# Mutating a nanobody against a tRNA deaminase

The starting design was a 126-residue nanobody that sat with all three CDRs against tRNA(adenine(34)) deaminase from an unclassified Hydrogenobaculum. All structures and binding effects here came from computed models of the complex, with nothing measured. Numbering is sequential along each chain.

Target sequence, possibly a single domain: MQIEYIEQKLLELCKEAIAQDRIPVSAVVTKNDEIVSWAFNGIKSIEHAEIIALEKAMNVLNAKRLDGCNIYVSLEPCPMCTYAISLARIEKVYFFSLDDKKGAILSNANIIDHFELKLKWEYKKNSDFENMLKGYFKNKRRLTVLK

Starting nanobody: QVQLVESGGGLVQAGGSLRLSCAASGRTFLINAMGWFRQAPGKEREIVGAIAMLSGRTYYADSVRGRVTISRDYAQNTVYLQMNSLKPEDTAVYYCAAGDVTLLRRNLGPESFDYWGQGTQVTVSS

Structure prediction before any mutation:
């Protein structure tokens, strides 16, 4: 029930990212079963959805850390975002698609285990997210060829 | 944007009950909470209550606590206000509101909500 609501919100955020010509990766931060912040990828190379959502959540809660919060991400976090999530003291990260090239929890190396981070994680496959990423990059290549 | 449409207003006798509904449409991913406000003639708009769309957690103003219930329908992005034991002083225009707001914050005034319906009249006769 709750997780399906968050999945749908992540999907709508990814659709909005595509509409703004941004990579369709989205993130939602929760505390006490309430949404605190949300984001999708920005324009700049380090403006990953997770980074933006974490900073917004700290501002909303007027807090330097996010104890008691969870984060839900459409794509498996990369090393940068996995470590940032841990530094923010997020309790658990959920992700709904794998990143076989840059995923830092399950797909390549488990940096949580490697660095003995206290971050819990859960993967729940939802192929809609992977299909959106593939479609986005396929469409970008087609438009570039047409130039 | 988000469009909010209220329904269910009308005339009711004191002691009676009324159920208002509010359907959200458009870019509903922009909202995390919905609420109900009311405005009686000559008075400022005041919150009745709000509901977090994710959890269903509710907030109620002291003036109506125990007499109203807010609920939601996930599938339709619709919220309801059930009002019981209505009094003549409950007579007002009732507005649905929505926004990117968390009920974890204490100050829930009209400025916290981004989207508003046109309002529906509730009249409670003695």
């Amino acid at each position: 029930m709750q997780i399906e609501y968050i999945e749908q919100k992540l999907l709508e955020l990814c659709k909005e990212a595509i509409a703004q010509d941004r990579i369709p990766v989205s993130a939602v931060v929760t505390k006490n079963d309430e949404i605190v912040s949300w984001a999708f990828n920005g324009i700049k190379s380090i403006e990953h959805a997770e980074i933006i959502a974490l900073e917004k959540a700290m501002n909303v809660l007027n807090a330097k850390r996010l104890d008691g919060c969870n984060i839900y991400v459409s794509l498996e976090p990369c090393p940068m975002c996995t470590y940032a999530i841990s530094l923010a003291r997020i309790e658990k990260v959920y992700f709904f698609s794998l990143d076989d090239k840059k995923g830092a929890i399950l797909s390549n190396a488990n940096i949580i285990d490697h660095f003995e981070l206290k971050l819990k994680w859960e993967y729940k496959k939802n192929s809609d997210f992977e299909n959106m990423l593939k479609g986005y990059f396929k469409n970008k290549r087609r438009l570039t060829v047409l130039k | 944007q988000v469009q909010l449409v209220e329904s269910g207003g009308g005339l009711v006798q004191a002691g009676g009950s009324l159920r208002l509904s509010c359907a959200a449409s458009g870019r509903t991913f922009l909202i995390n909470a919905m609420g109900w406000f009311r405005q009686a003639p000559g008075k400022e708009r005041e919150i009745v209550g709000a509901i977090a769309m994710l959890s269903g957690r509710t907030y109620y103003a002291d003036s109506v606590r125990g007499r109203v219930t807010i609920s939601r329908d996930y599938a339709q992005n619709t919220v309801y206000l059930q009002m019981n034991s209505l009094k003549p002083e409950d007579t007002a225009v009732y507005y649905c509101a929505a926004g990117d707001v968390t009920l974890l914050r204490r100050n829930l005034g009209p400025e916290s909500f981004d989207y508003w319906g046109q309002g529906t009249q509730v009249t409670v006769s003695s």

CDR1 lay across the target's helical Lys9, Glu12, Leu13 and Glu16 and reached Trp38 on a strand. CDR2 bridged from the target's Gln2, Tyr5 and Ile6 to Asp33 in a loop and the following strand residues, Glu34 and Ile35. CDR3 met the target's Lys31, Glu34 and Trp38.

## Mutant 1: L54R

Leu54 in CDR2 packed against the target's Gln2, Tyr5, Ile6, Asp33, Glu34 and Ile35. Arginine there brought a large predicted loss, and no reliable pose emerged. A long, charged side chain probably suited this partly hydrophobic patch poorly, despite the acids nearby.

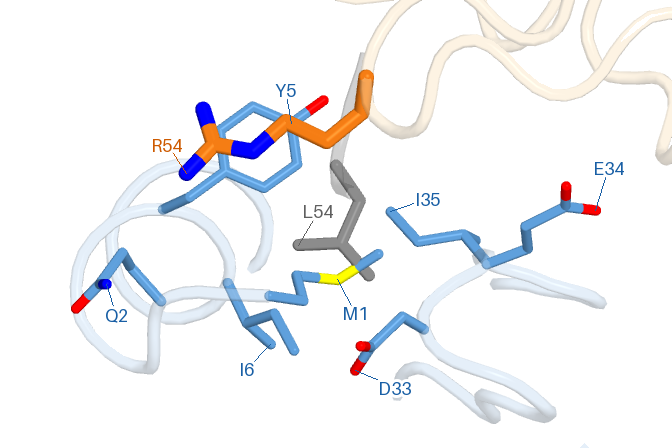
L54R beside the target's Tyr5, Ile6, Glu34 and Ile35, with the old side chain gray, the new one orange and target residues blue. Dashes in these pictures mark polar contacts in a single prediction; the text goes by what most predictions agree on, which may be fewer bonds.

## Mutant 2: M53L

Met53 in CDR2 rested on the target's Tyr5. With leucine in its place, the nanobody was predicted to bind more tightly, and this became the working design. Leu53 only grazed Tyr5, so added contact did not explain the gain. A less flexible side chain may have suited the loop.

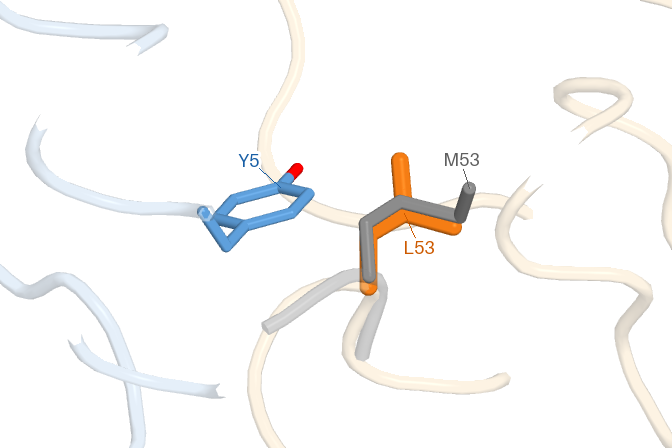
M53L next to the target's Tyr5.

## Mutant 3: A52Y, S55R, D100F

In CDR2, Ala52 touched the target's Glu34 and Ser55 its Asp33, while Asp100 in CDR3 packed against and hydrogen-bonded to its Trp38. The three mutations were predicted to impair binding severely, leaving no trustworthy pose. Crowding by larger side chains was plausible, as was losing the bond to Trp38.

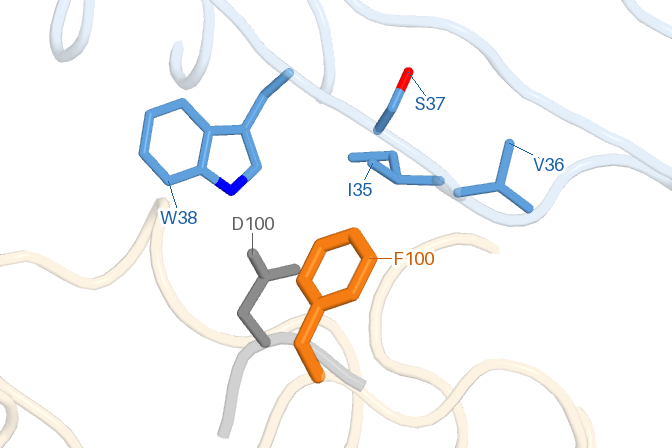
D100F near the target's Ile35, Val36 and Trp38.

## Mutant 4: F29M, L103V, L104W

Phe29 in CDR1 covered the target's Glu12, Leu13 and Glu16, and its backbone hydrogen-bonded to Lys9. In CDR3, Leu103 made a backbone hydrogen bond to the target's Glu34, and Leu104 packed on Lys31 and Glu34. The mutant was predicted to bind much more weakly and could not be placed with confidence. All three replacements stayed hydrophobic, which suggested that shape mattered somewhere among them.

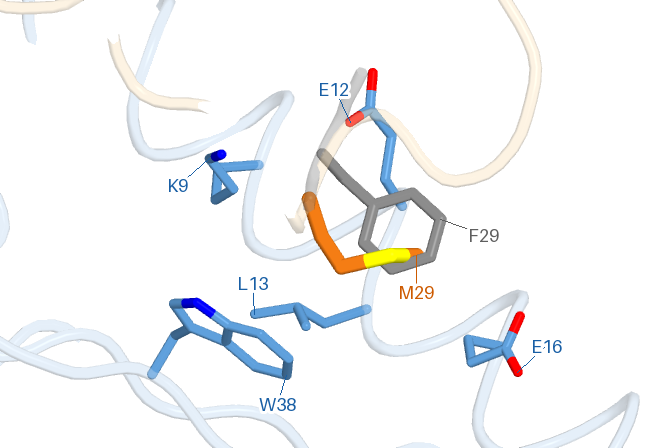
F29M by the target's Lys9, Glu12, Leu13 and Glu16.

## Mutant 5: L30P, I31R, R57P

In CDR1, Leu30 leaned on the target's Trp38, and the Ile31 backbone hydrogen-bonded to its Lys9. Arg57 in CDR2 formed a salt bridge with the target's Glu34 and a hydrogen bond to its Asn32 backbone. The result was a large predicted loss, with no dependable pose. The prolines may have distorted both loops, and proline could not supply the salt bridge.

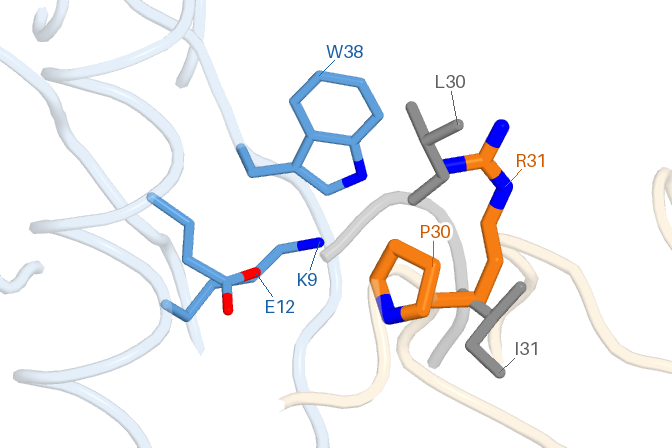
L30P and I31R near the target's Lys9, Glu12 and Trp38.

## Mutant 6: F29L, N32R, L104I

Besides Phe29 on the helix and Leu104 by the target's Lys31 and Glu34, this mutant altered CDR1's Asn32, which hydrogen-bonded to the target's Lys9 and packed on Ile35. Predicted binding fell sharply, and the pose was uncertain. Arginine beside Lys9 may have been repelled, though the other mutations could also have contributed.

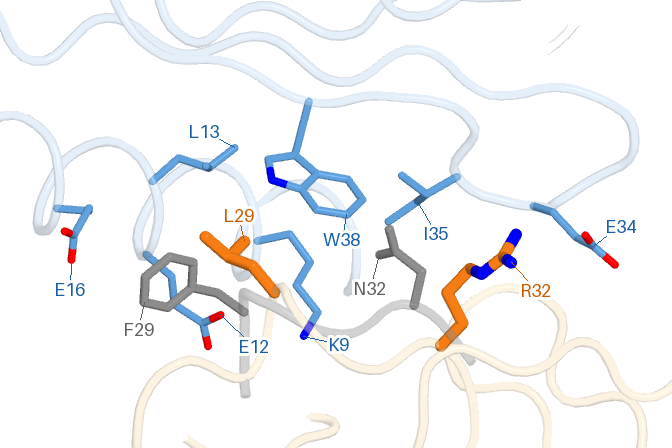
F29L and N32R near the target's Lys9, Leu13, Glu16 and Ile35.

## Mutant 7: L54H

Histidine replaced Leu54, which spanned the target's surface from Gln2 and Ile6 to Ile35. This was predicted to impair binding. His54 kept much of the packing and hydrogen-bonded to the target's Asp33 backbone, but let go of Gln2 and Ile6. The target's Glu34 gained a hydrogen bond from Ser55 and lost one from CDR3's Thr102. As with arginine, polarity seemed a poor trade for leucine's fit.

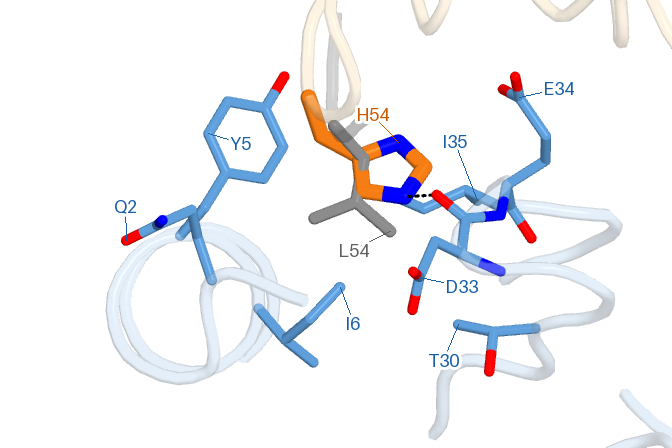
L54H among the target's Gln2, Tyr5, Ile6, Asp33 and Ile35.

## Mutant 8: L30I

Leu30, which packed on the target's Trp38, became isoleucine. Predicted binding was essentially unchanged, and the mutation was not kept. Ile30 made the same contact, while Leu54 additionally reached the target's Met1. Either branched hydrophobic side chain apparently served against the indole.

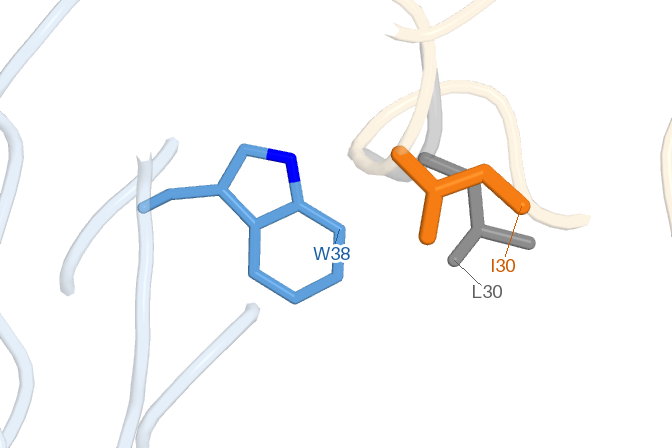
L30I against the target's Trp38.

## Mutant 9: L53F

Leu53 just brushed the target's Tyr5 in the working design. The phenylalanine mutant was predicted to bind more weakly, although Phe53 did pack on Tyr5. Methionine had also packed there and ranked below leucine, so closer contact with this tyrosine seemed to offer no advantage.

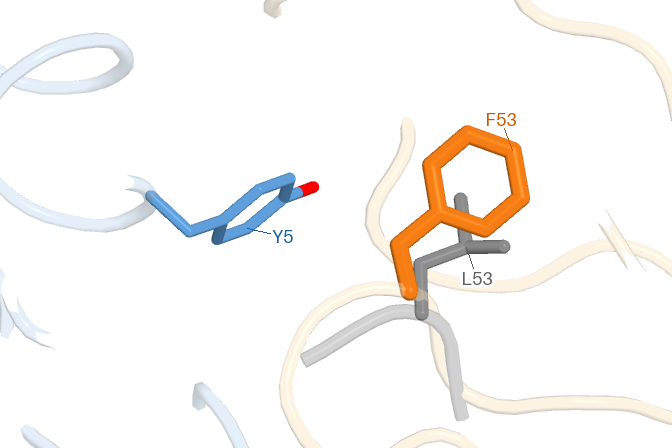
L53F beside the target's Tyr5.

## Mutant 10: S55H, R57N, T102I

Ser55 touched the target's Asp33, Arg57 held its Glu34 and Asn32 backbone, and Thr102 also hydrogen-bonded to Glu34. Replacing them gave a large predicted loss. His55 and Asn57 preserved the Asp33 and Asn32 contacts, and Ile102 packed on the target's Val36 and Val60. However, Glu34 lost both the salt bridge and the threonine hydrogen bond, a likely cost that the new packing did not repay.

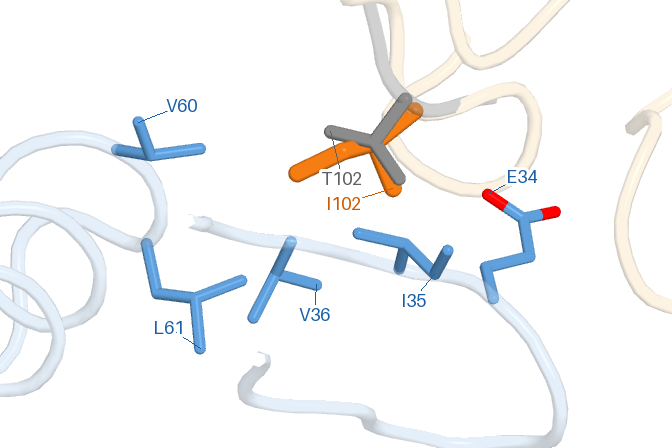
T102I near the target's Glu34, Val36 and Val60.

## Mutant 11: N32K, R57L, D100M

The binder's Asn32, Arg57 and Asp100 made polar contacts with the target's Lys9, Glu34 and Trp38, respectively. Together, the mutations were predicted to impair binding heavily, and no convincing pose was found. Removing several polar anchors at once was the likely cause.

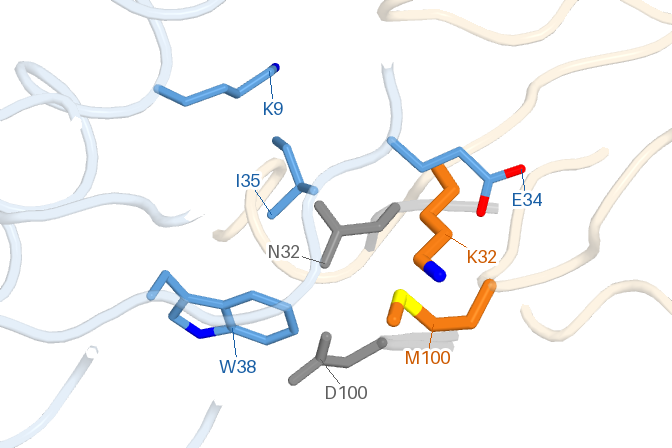
N32K and D100M near the target's Lys9, Ile35 and Trp38.

## Mutant 12: F29V, L30D, L104F

Phe29 lay on the target's helix, Leu30 on its Trp38, and Leu104 on its Lys31 and Glu34. This combination was predicted to bind far more weakly. Val29 no longer reached the target's Glu16, and Asp30 had no stable contact. Asp100 stopped packing on Trp38, and Thr102 lost its bond to Glu34. Phe104 did extend to the target's Asn32 and Leu61, so thinner CDR1 packing seemed the likelier problem.

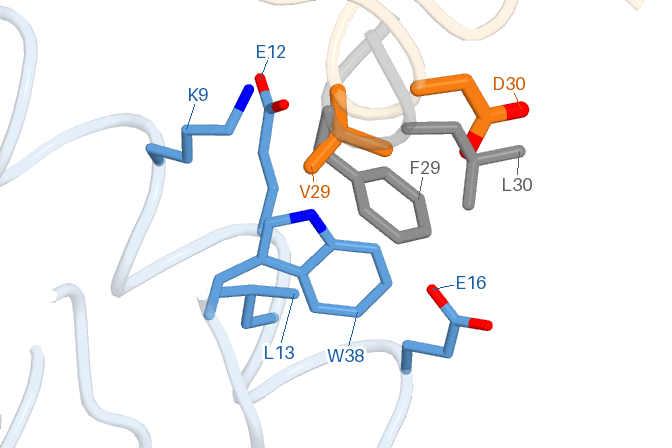
F29V and L30D near the target's Leu13, Glu16 and Trp38.

## Mutant 13: S55P

Ser55, beside the target's Asp33, became proline. This produced a predicted gain and was carried into the working design alongside M53L. Pro55 packed on both Asp33 and Glu34, while Leu54 gave up those contacts. Proline may have steadied CDR2 in a shape that fitted the target's loop.

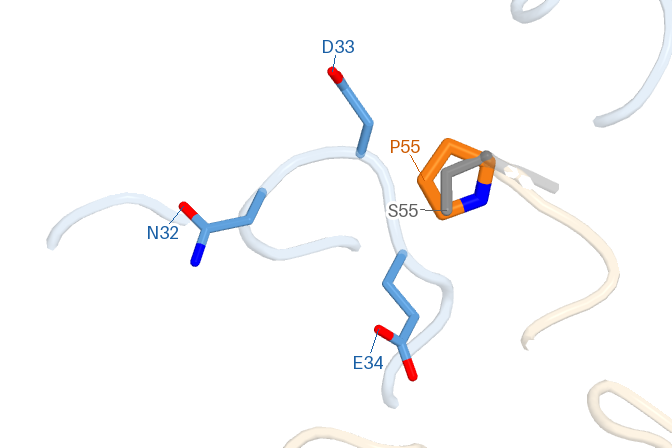
S55P beside the target's Asn32, Asp33 and Glu34.

## Mutant 14: F29K, L54M, P55I

Phe29 covered the target's Glu12, Leu13 and Glu16, Leu54 now touched its Gln2, Tyr5, Ile6 and Ile35, and Pro55 met its Asp33 and Glu34. A large predicted loss followed, without a reliable pose. Any attraction between lysine and the helix's glutamates apparently failed to offset losing the aromatic ring and loosening CDR2.

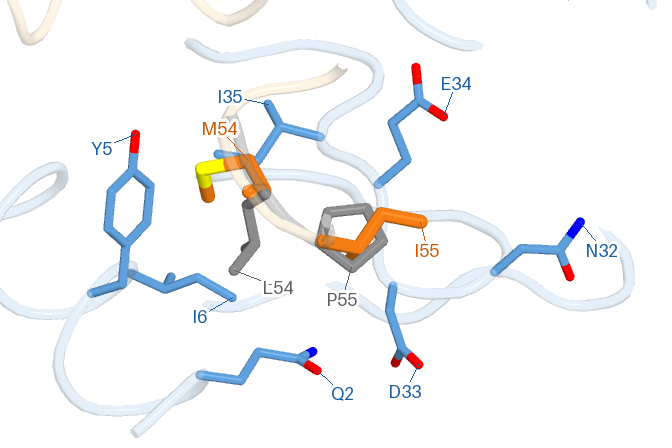
L54M and P55I, with the mutant laid onto the earlier design's pose, near the target's Tyr5, Ile6, Asp33 and Glu34.

## Mutant 15: R27K, L104F, R105S

Arg27 in CDR1 formed a salt bridge with the target's Glu16. In CDR3, Leu104 now packed on the target's Lys31 and Leu61, and Arg105 skimmed its Val60. These mutations were predicted to improve binding, and all were kept.

Lys27 retained the salt bridge and added packing on Glu16, Phe104 spread across the target's Lys31, Glu34, Val36 and Leu61, and Ser105 made no lasting contact. Asp100 gained a salt bridge to the target's Lys56, Thr102 reached Val36, and the Leu30 backbone hydrogen-bonded to Trp38, although Arg57 lost its bond to the target's Asn32. Better seating of CDR3 was a plausible explanation, but no single mutation could be credited, and L104F had also appeared in a losing combination.

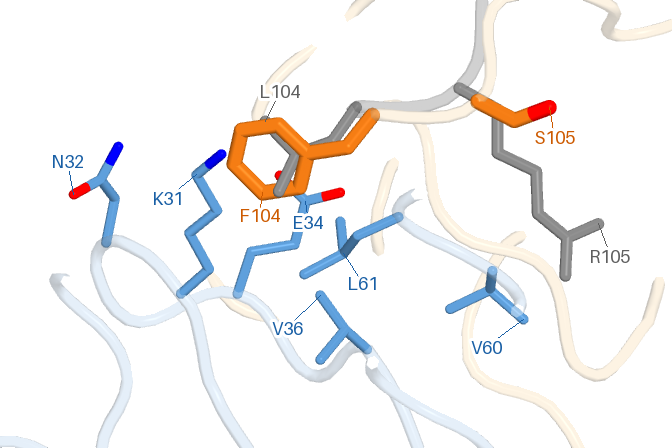
L104F and R105S near the target's Lys31, Glu34, Val36, Val60 and Leu61.

## What the predictions favored

The best design combined R27K, M53L, S55P, L104F and R105S. It was predicted to bind much more tightly than the start, with a confidently modelled interface.

Final nanobody: QVQLVESGGGLVQAGGSLRLSCAASGKTFLINAMGWFRQAPGKEREIVGAIALLPGRTYYADSVRGRVTISRDYAQNTVYLQMNSLKPEDTAVYYCAAGDVTLFSRNLGPESFDYWGQGTQVTVSS

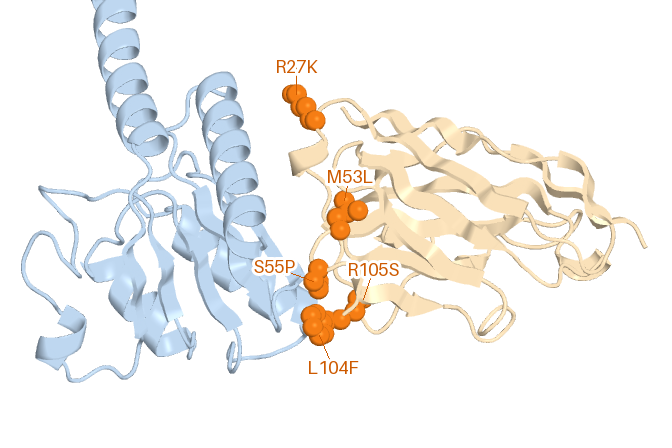
The final complex, with the target pale blue, the nanobody pale orange and side chains that differ from the start as orange spheres.

Single mutations gave the clearest guidance. The predictions favored leucine at binder position 54 against the target's Tyr5, Ile6 and Ile35, leucine over methionine or phenylalanine at 53, and proline over serine at 55. Either leucine or isoleucine at 30 suited the target's Trp38.

The remaining preferences rested on combined mutations and final contacts. The target's helix took a positive residue at binder position 27 for Glu16, Phe29 over Leu13, and a neutral Asn32 beside Lys9. Its Glu34 was held by Arg57, Thr102 and the Leu103 backbone, while Asp100 served its Trp38 and Lys56, and Phe104 covered Val36 and Leu61.

The predictions argued against polar or charged residues at 54, against combinations that replaced Phe29, and against trading the polar partners of the target's Lys9, Glu34 and Trp38 for extra bulk or hydrophobic contact.